A nanobody against Regulation of enolase 1

Aromatic side chains favor burial, whereas charged groups give up water readily only when offered a polar partner. The site studied here, on Regulation of enolase 1 from Pseudomonadota, mixed the two kinds, so a binder had to cover rings while accommodating the charges beside them. Nothing was tested at the bench: all structures and all changes in binding were computational predictions.

Target sequence: MFEQASWLNQPTEWTLDDGTLRVTSDDKTDFWRKTSYGFIRDSGHFFGVATDGDFTAQMHVAGHYATLYDQAGLMVRIDEEHWIKCGVEFSDGQLWLSTVLTAGQSDWAVSAAPAMPNGFWLRVTVSEGVIRVQYSVDGKLWPLLRLAPFPASARYLVGPMCCTPERGGLEVAFSQFSAGPAQRKDLHDLT

Starting nanobody: EVQLVESGGGLVQPGGSLRLSCAASGYTFSLNVMGWYRQAPGKGREFVAAILRSGDTNYADSVKGRFTISRDNSKNTVYLQMNSLRAEDTAVYYCAAARRYHDIPAYWGQGTQVTVSS

A model of the two together, with the target as the first chain:
Amino acid sequence: MFEQASWLNQPTEWTLDDGTLRVTSDDKTDFWRKTSYGFIRDSGHFFGVATDGDFTAQMHVAGHYATLYDQAGLMVRIDEEHWIKCGVEFSDGQLWLSTVLTAGQSDWAVSAAPAMPNGFWLRVTVSEGVIRVQYSVDGKLWPLLRLAPFPASARYLVGPMCCTPERGGLEVAFSQFSAGPAQRKDLHDLT
Amino acid sequence: EVQLVESGGGLVQPGGSLRLSCAASGYTFSLNVMGWYRQAPGKGREFVAAILRSGDTNYADSVKGRFTISRDNSKNTVYLQMNSLRAEDTAVYYCAAARRYHDIPAYWGQGTQVTVSS
């Protein structure tokens, strides 16, 4: 649940009802830091829950993506220079799995996405200076999307993220959010 | 598709000024980022300055306070005012354009030589 969650860049239109967060994105919102031309954007919508150190969080995401760079997923954030956003991103007429890891500057990766007619799940685990990102289309099998260094911290913010760099009005629903102690699963245990 | 043509380069003494221009033609409606790169002999191409259609600007640290980028959206033209020029500013200056601020440049001009020497 989203207990004690708070907004970074609260959207004009949102509701939280029975554990489902519904957001309509504001116009020209993004999270991006410096890469290519040095511009910084920190205007994306992020609904963050504080952690007590290392953690695993997961969530279901469903959205009506249509415009270049429409994005929705999960963000883990320490501060404006240290964060990751992960999930899906619309580009070239289709959805891609996408991550942007920022450590002073943004490092962007995309990969082919499977069909997601009923949305998808994301799971992130931060433990001992490493972040592990998994996704699922059925809630049962959780392939690895990304493994990366991530600063060790006593506290992180984690939660729903969406942004639309080229428009407003992306409708996204975030549900089944949980955050708790970091899972101790083998990297190849896809459950 | 899109052509970028630079002008305004030349020879100038240290401390002097030059103004570069870059006119975009062709299919220009989605060029939200325009900017300048430069390449000195034997070095890689480096970022100088960029400007968004909105007017937002960013500069490389080496030119902040000395160079000013501006654009005229009605003419699809970007300008680089270079003041307090130094020998290390000697380079071929390239106009560049892209659709978005996180894209790499998609279009490049042919370059214009700027030489700063006594």

Residues are numbered sequentially along each chain, without an antibody numbering scheme. The nanobody's second and third binding loops, CDR2 and CDR3, supplied most of the starting contacts. Every replacement was made in the binder, and each design was compared with its parent, the best sequence up to that point.

1. The replacement N58S was made in CDR2, where Asn58 hydrogen-bonded to the backbone of target Tyr37 and lay against target Gly38 and Phe39. For this design, predicted binding was higher, and it became the parent. Ser58 made the same contacts. A small hydroxyl may have fitted this close approach to the backbone more easily than an amide, although the contacts alone did not explain the gain.

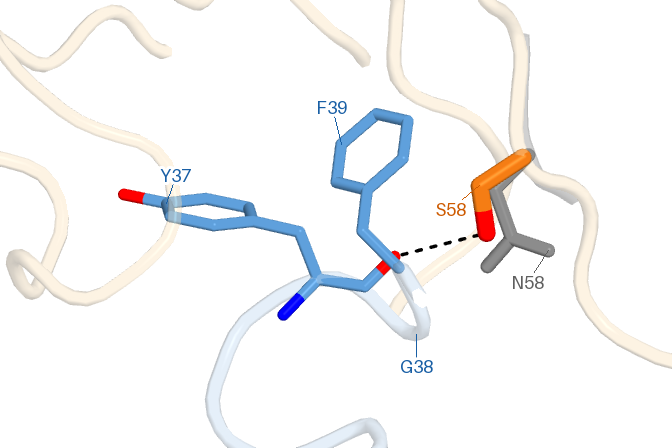
N58S beside target Tyr37, Gly38 and Phe39, with the old side chain in gray, the new one in orange and target residues in blue. Only one of the repeated predictions is pictured each time, with dashes for its possible hydrogen bonds; some don't hold up in repeat predictions, and the text doesn't count them.

2. This design combined A50V in CDR2 with R100G and H102D in CDR3. Ala50 had rested against target Tyr37 and Phe39, and His102 against target Trp32 and Tyr69. Arg100 had touched target Leu68 and Tyr69 and formed a salt bridge with Glu166. Modelled binding suffered severely, and the parent stood. The binder could not be placed reliably, so its new contacts were unknown. Crowding at position 50, the loss of arginine and a new negative charge near target acids were all plausible causes, but could not be separated.

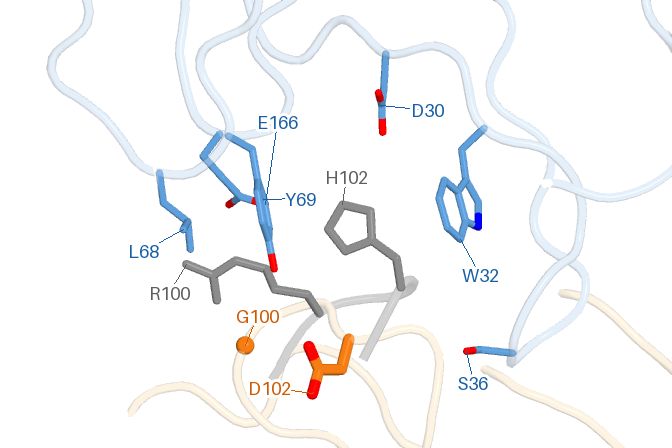
H102D and R100G, with the variant overlaid on the parent's pose, near target Asp30, Trp32, Tyr69 and Glu166.

3. The replacement Y101L altered a CDR3 tyrosine that hydrogen-bonded to target Asp30 and lay against Trp32, Phe39 and Arg41. Introducing it lowered the predicted affinity, and it was discarded. Leu101 retained only the Phe39 contact, while binder His102 took up a hydrogen bond to target Asp30 and left Tyr69. Leucine probably lacked both the breadth of the ring and the hydroxyl needed to span this mixed surface.

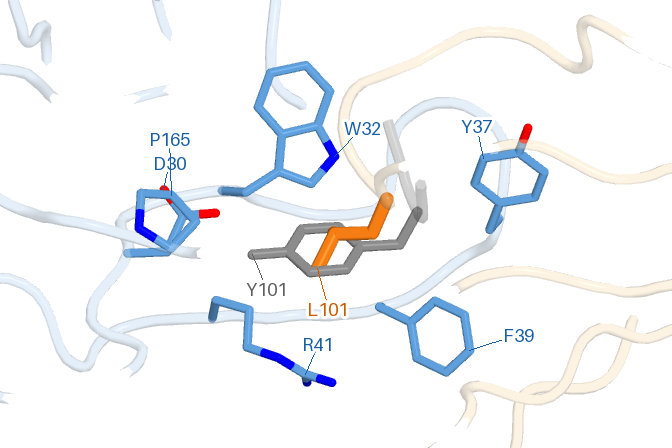
Y101L among target Asp30, Trp32, Phe39 and Arg41.

4. Ile104 of CDR3, which only grazed target Ser36 and Tyr37, underwent the replacement I104P. For this design, computed binding was higher, and the proline was kept. Pro104 was equally peripheral, but the binder's own framework Tyr37 gained a hydrogen bond to the backbone of target Ser36. Proline restricts backbone rotation, and may have held CDR3 in a shape that let the framework meet the target loop.

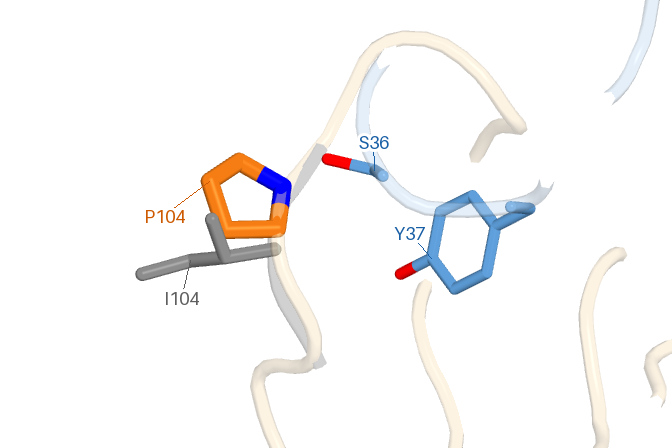
I104P near target Ser36 and Tyr37.

5. The replacement P105I changed the adjacent CDR3 residue, a proline lying against target Tyr37. Here predicted binding suffered, and Pro105 stayed. Ile105 preserved the contact and even added a hydrogen bond from its backbone to that tyrosine. The contacts therefore did not account for the loss, which may have reflected a more flexible loop.

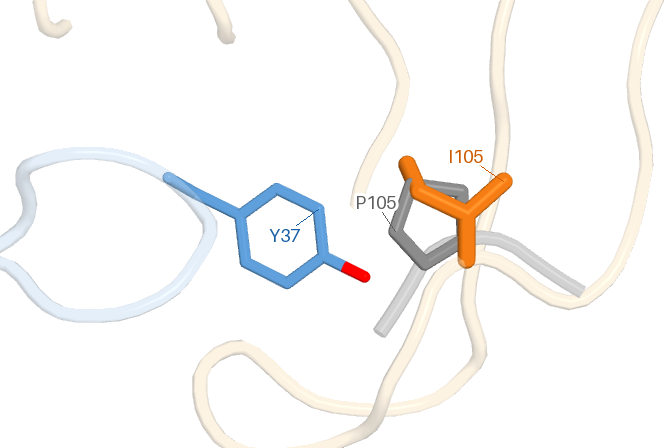
P105I beside target Tyr37.

6. In the parent, His102 of CDR3 lay against target Trp32 and Tyr69 and hydrogen-bonded to Asp30. Introducing H102R raised the modelled affinity, giving a new parent. Arg102 kept the aromatic contacts and lost the Asp30 bond, but formed a salt bridge with target Glu89 and a backbone hydrogen bond to Ser36. Its long side chain and flat, charged tip apparently suited a position between rings and an acid, despite the nearby positive charge of target Lys85.

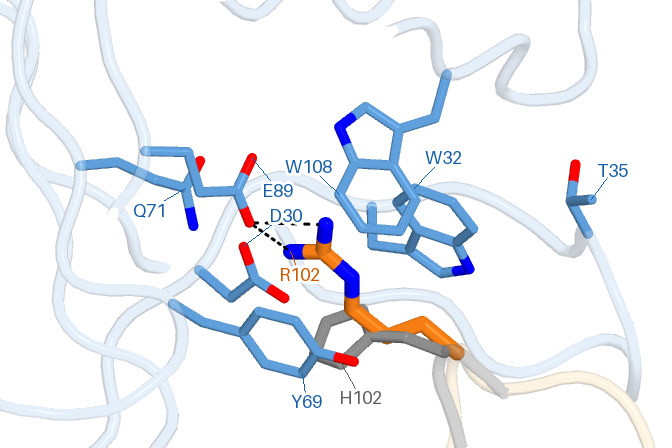
H102R among target Asp30, Trp32, Tyr69 and Glu89.

7. The replacement A98G removed a methyl group near the start of CDR3, where Ala98 had only brushed target Tyr37. For this design, predicted binding was higher, and it succeeded the parent. The backbones of binder Ala97 and Gly98 now hydrogen-bonded to target Tyr37, while that of Asp103 ceased to do so. In the binder's framework, Tyr37 met target Tyr37 and Phe47 met target Gly38. Removing the methyl probably let the target's tyrosine settle closer to the main chain.

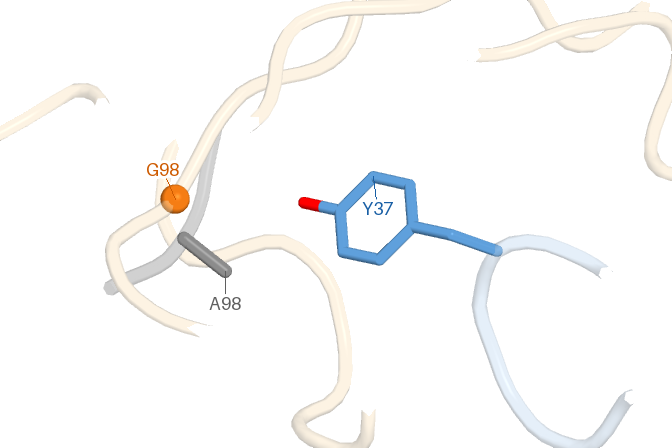
A98G beside target Tyr37.

8. The replacement R102Y put a ring where arginine had touched target Trp32 and Tyr69, paired with Glu89 and bonded through its backbone to Ser36. Computed binding suffered, and the arginine remained. Tyr102 still met both target rings and hydrogen-bonded to Glu166, but lost the Glu89 and Ser36 interactions. A neutral hydrogen bond seemed a poor exchange for them.

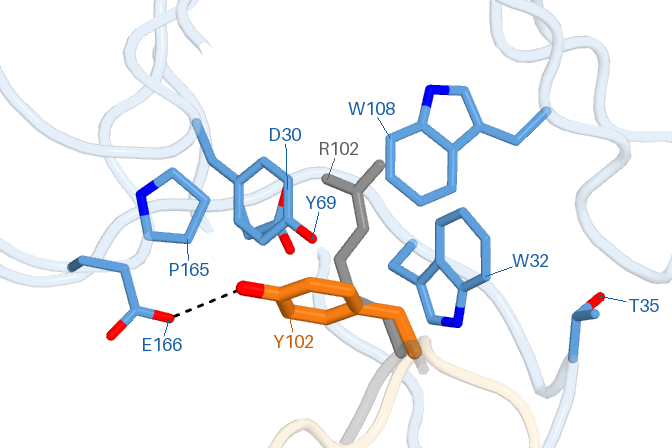
R102Y among target Trp32, Tyr69 and Glu166.

9. Thr57 of CDR2 made only glancing contact with target Phe39. Introducing T57N left the predicted affinity about the same, and the parent was retained. Asn57 was just as marginal, its amide apparently finding no partner on the target.

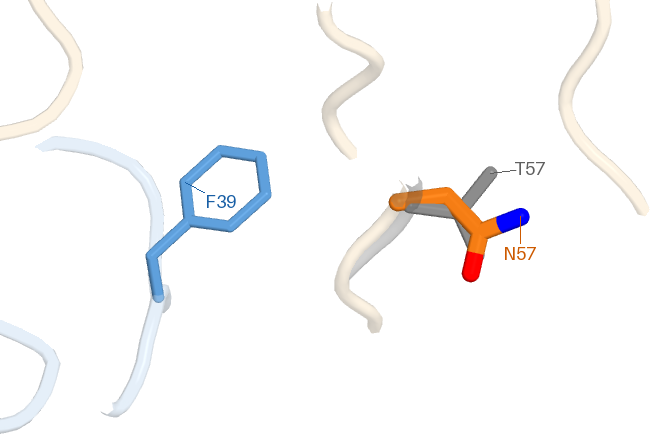
T57N near target Phe39.

10. The replacement T57V exchanged the hydroxyl of the same threonine, at the edge of target Phe39, for a methyl group. For this design, modelled binding was essentially steady, and the parent did not change. Val57 also skimmed the ring, which suggested that the hydroxyl had contributed little.

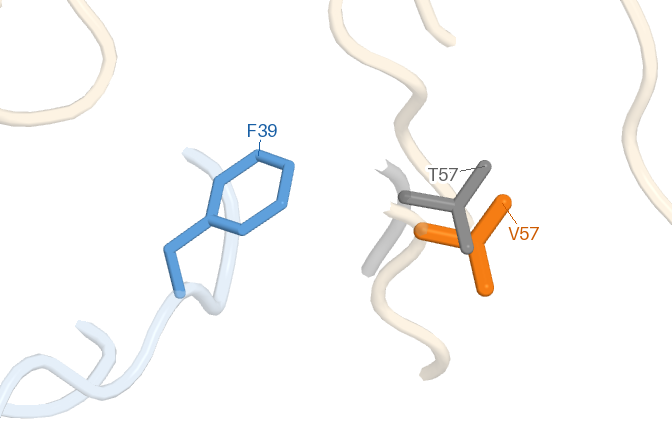
T57V near target Phe39.

11. The replacement T57I offered a larger hydrocarbon in place of the threonine that grazed target Phe39. Predicted binding was practically unaffected, and the design was not adopted. Ile57 made no firmer contact. Polar and nonpolar residues had fared alike, as expected of a side chain lying largely outside the interface.

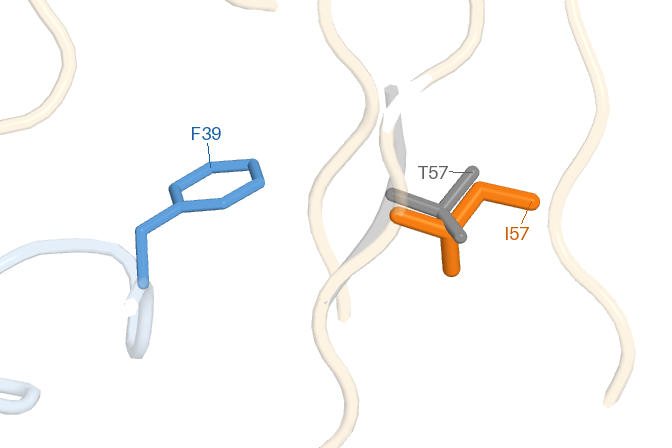
T57I near target Phe39.

12. This design combined R100G, D103H and P105V, all in CDR3. Arg100 had touched target Leu68 and Tyr69 and paired with Glu166. Asp103 had hydrogen-bonded to target Tyr69 and, through its backbone, to Ser36, while Pro105 had rested against target Tyr37. Introducing these replacements greatly lowered the predicted affinity, and they were dropped. His103 and Val105 preserved their predecessors' contacts, with His103 also leaning on Tyr69, but Gly100 lost all those of the arginine and merely brushed target Tyr37. Binder Arg102 lost its bond to target Ser36, and the Tyr37 rings of the two chains parted. R100G, shared with design 2, was a likely contributor, but was never tested alone.

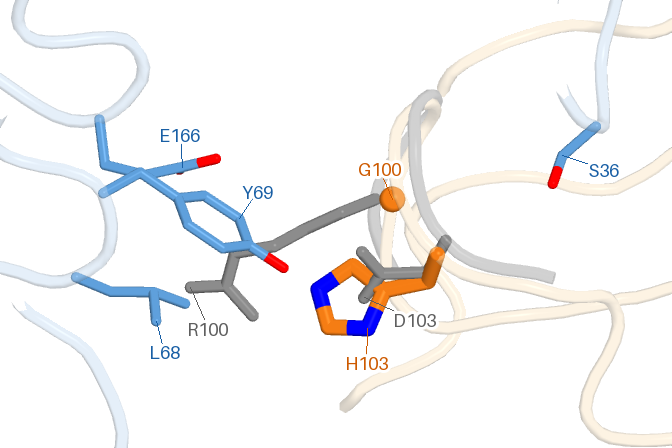
D103H and R100G near target Ser36, Leu68, Tyr69 and Glu166.

13. The replacements L52I, S54D and T57S were made together in CDR2. Leu52 had lain against target Phe39, Thr57 had grazed it, and Ser54 had made no lasting contact. For this combination, computed binding was higher, and it became the parent. Each new residue behaved much like the old one, while binder Arg100 left target Tyr69 and the two Tyr37 rings separated. These contacts did not explain the gain, and no single replacement could be credited.

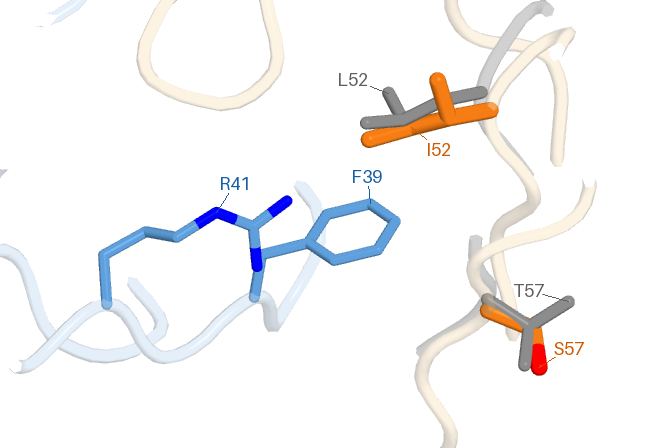
L52I and T57S near target Phe39 and Arg41.

14. The replacement Y101T shortened the CDR3 residue that spanned target Trp32, Phe39 and Arg41 and hydrogen-bonded to Asp30. Predicted binding suffered, and the tyrosine was kept. Thr101 touched Phe39 and made backbone hydrogen bonds with target Ser36 and Tyr37. Binder Arg102 gained a salt bridge to target Asp30, and the two Tyr37 rings met again. As with leucine, new interactions apparently could not make up for the ring and its far-reaching hydroxyl.

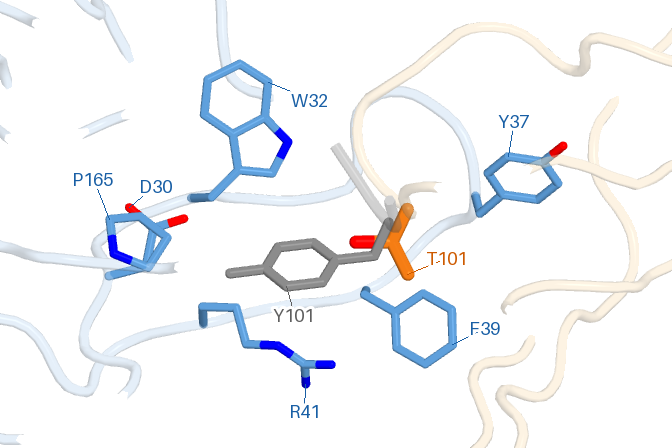
Y101T among target Asp30, Trp32, Tyr37, Phe39 and Arg41.

15. Asp103 of CDR3 hydrogen-bonded to target Tyr69 and, through its backbone, to Ser36. Introducing D103I lowered the modelled affinity, and the parent stood. Ile103 kept the backbone bond but had no polar side chain to offer Tyr69, and binder Ala97 lost its bond to target Tyr37. Binder Arg100 and Arg102 gained contacts with target Tyr69 and Trp108, respectively, but these seemingly did not repay the lost hydrogen bonds.

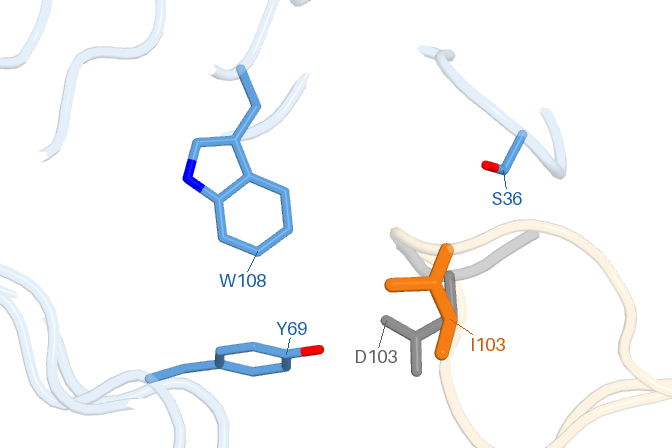
D103I near target Ser36, Tyr69 and Trp108.

16. The replacement R102K conserved the charge of the arginine that lay against target Trp32 and Tyr69, paired with Glu89 and bonded to Ser36. For this design, predicted binding was lower, and it was set aside. Lys102 kept the ring contacts and the Ser36 bond, but paired with target Asp30 instead of Glu89 and sat near Lys85. Binder Arg100 regained target Tyr69. Positive charge alone thus seemed insufficient: of the residues tried here, only arginine bridged to Glu89.

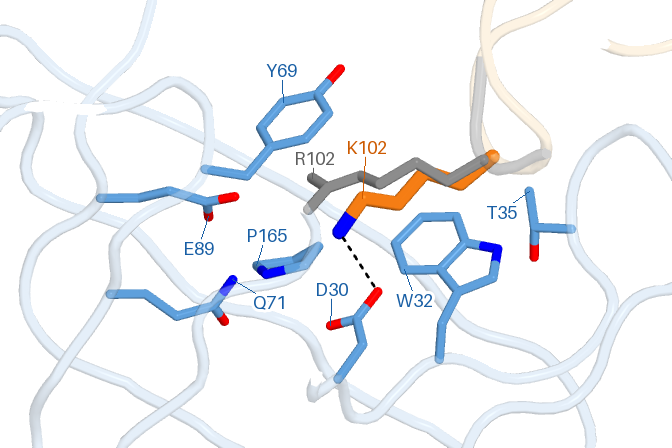
R102K among target Asp30, Trp32, Tyr69 and Glu89.

Design 13 was the best overall. It carried L52I, S54D, T57S, N58S, A98G, H102R and I104P, and was predicted to bind far better than the starting nanobody, with a confidently modelled interface.

Final nanobody: EVQLVESGGGLVQPGGSLRLSCAASGYTFSLNVMGWYRQAPGKGREFVAAIIRDGDSSYADSVKGRFTISRDNSKNTVYLQMNSLRAEDTAVYYCAAGRRYRDPPAYWGQGTQVTVSS

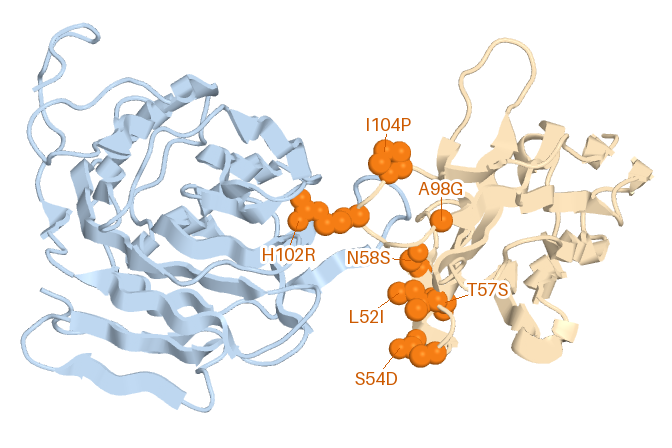
The whole final complex, with the target in pale blue, the binder in pale orange and side chains that differ from the start as orange spheres.

The predictions favored a binder that fitted closely around the target's loop from Ser36 to Gly38 and the adjoining Phe39. Binder Val33, Phe47, Ala50, Ile52 and Pro105 supplied nonpolar surface there, and framework Tyr37 bonded to the loop's backbone. Small residues were preferred at positions 58 and 98, serine and glycine respectively, as were prolines at 104 and 105.

Across the rest of the site, the predictions favored tyrosine at binder position 101 to cover target Trp32 and reach Asp30, arginine at 102 to reach target Glu89, and aspartate at 103 as a polar partner for target Tyr69. Binder Asp56 and Arg100 paired with target Arg41 and Glu166, although neither was varied alone. Position 57 tolerated varied chemistry. The changes to avoid were smaller nonaromatic residues at 101, lysine or tyrosine at 102, isoleucine at 103 or 105 and, on less direct evidence, glycine at 100.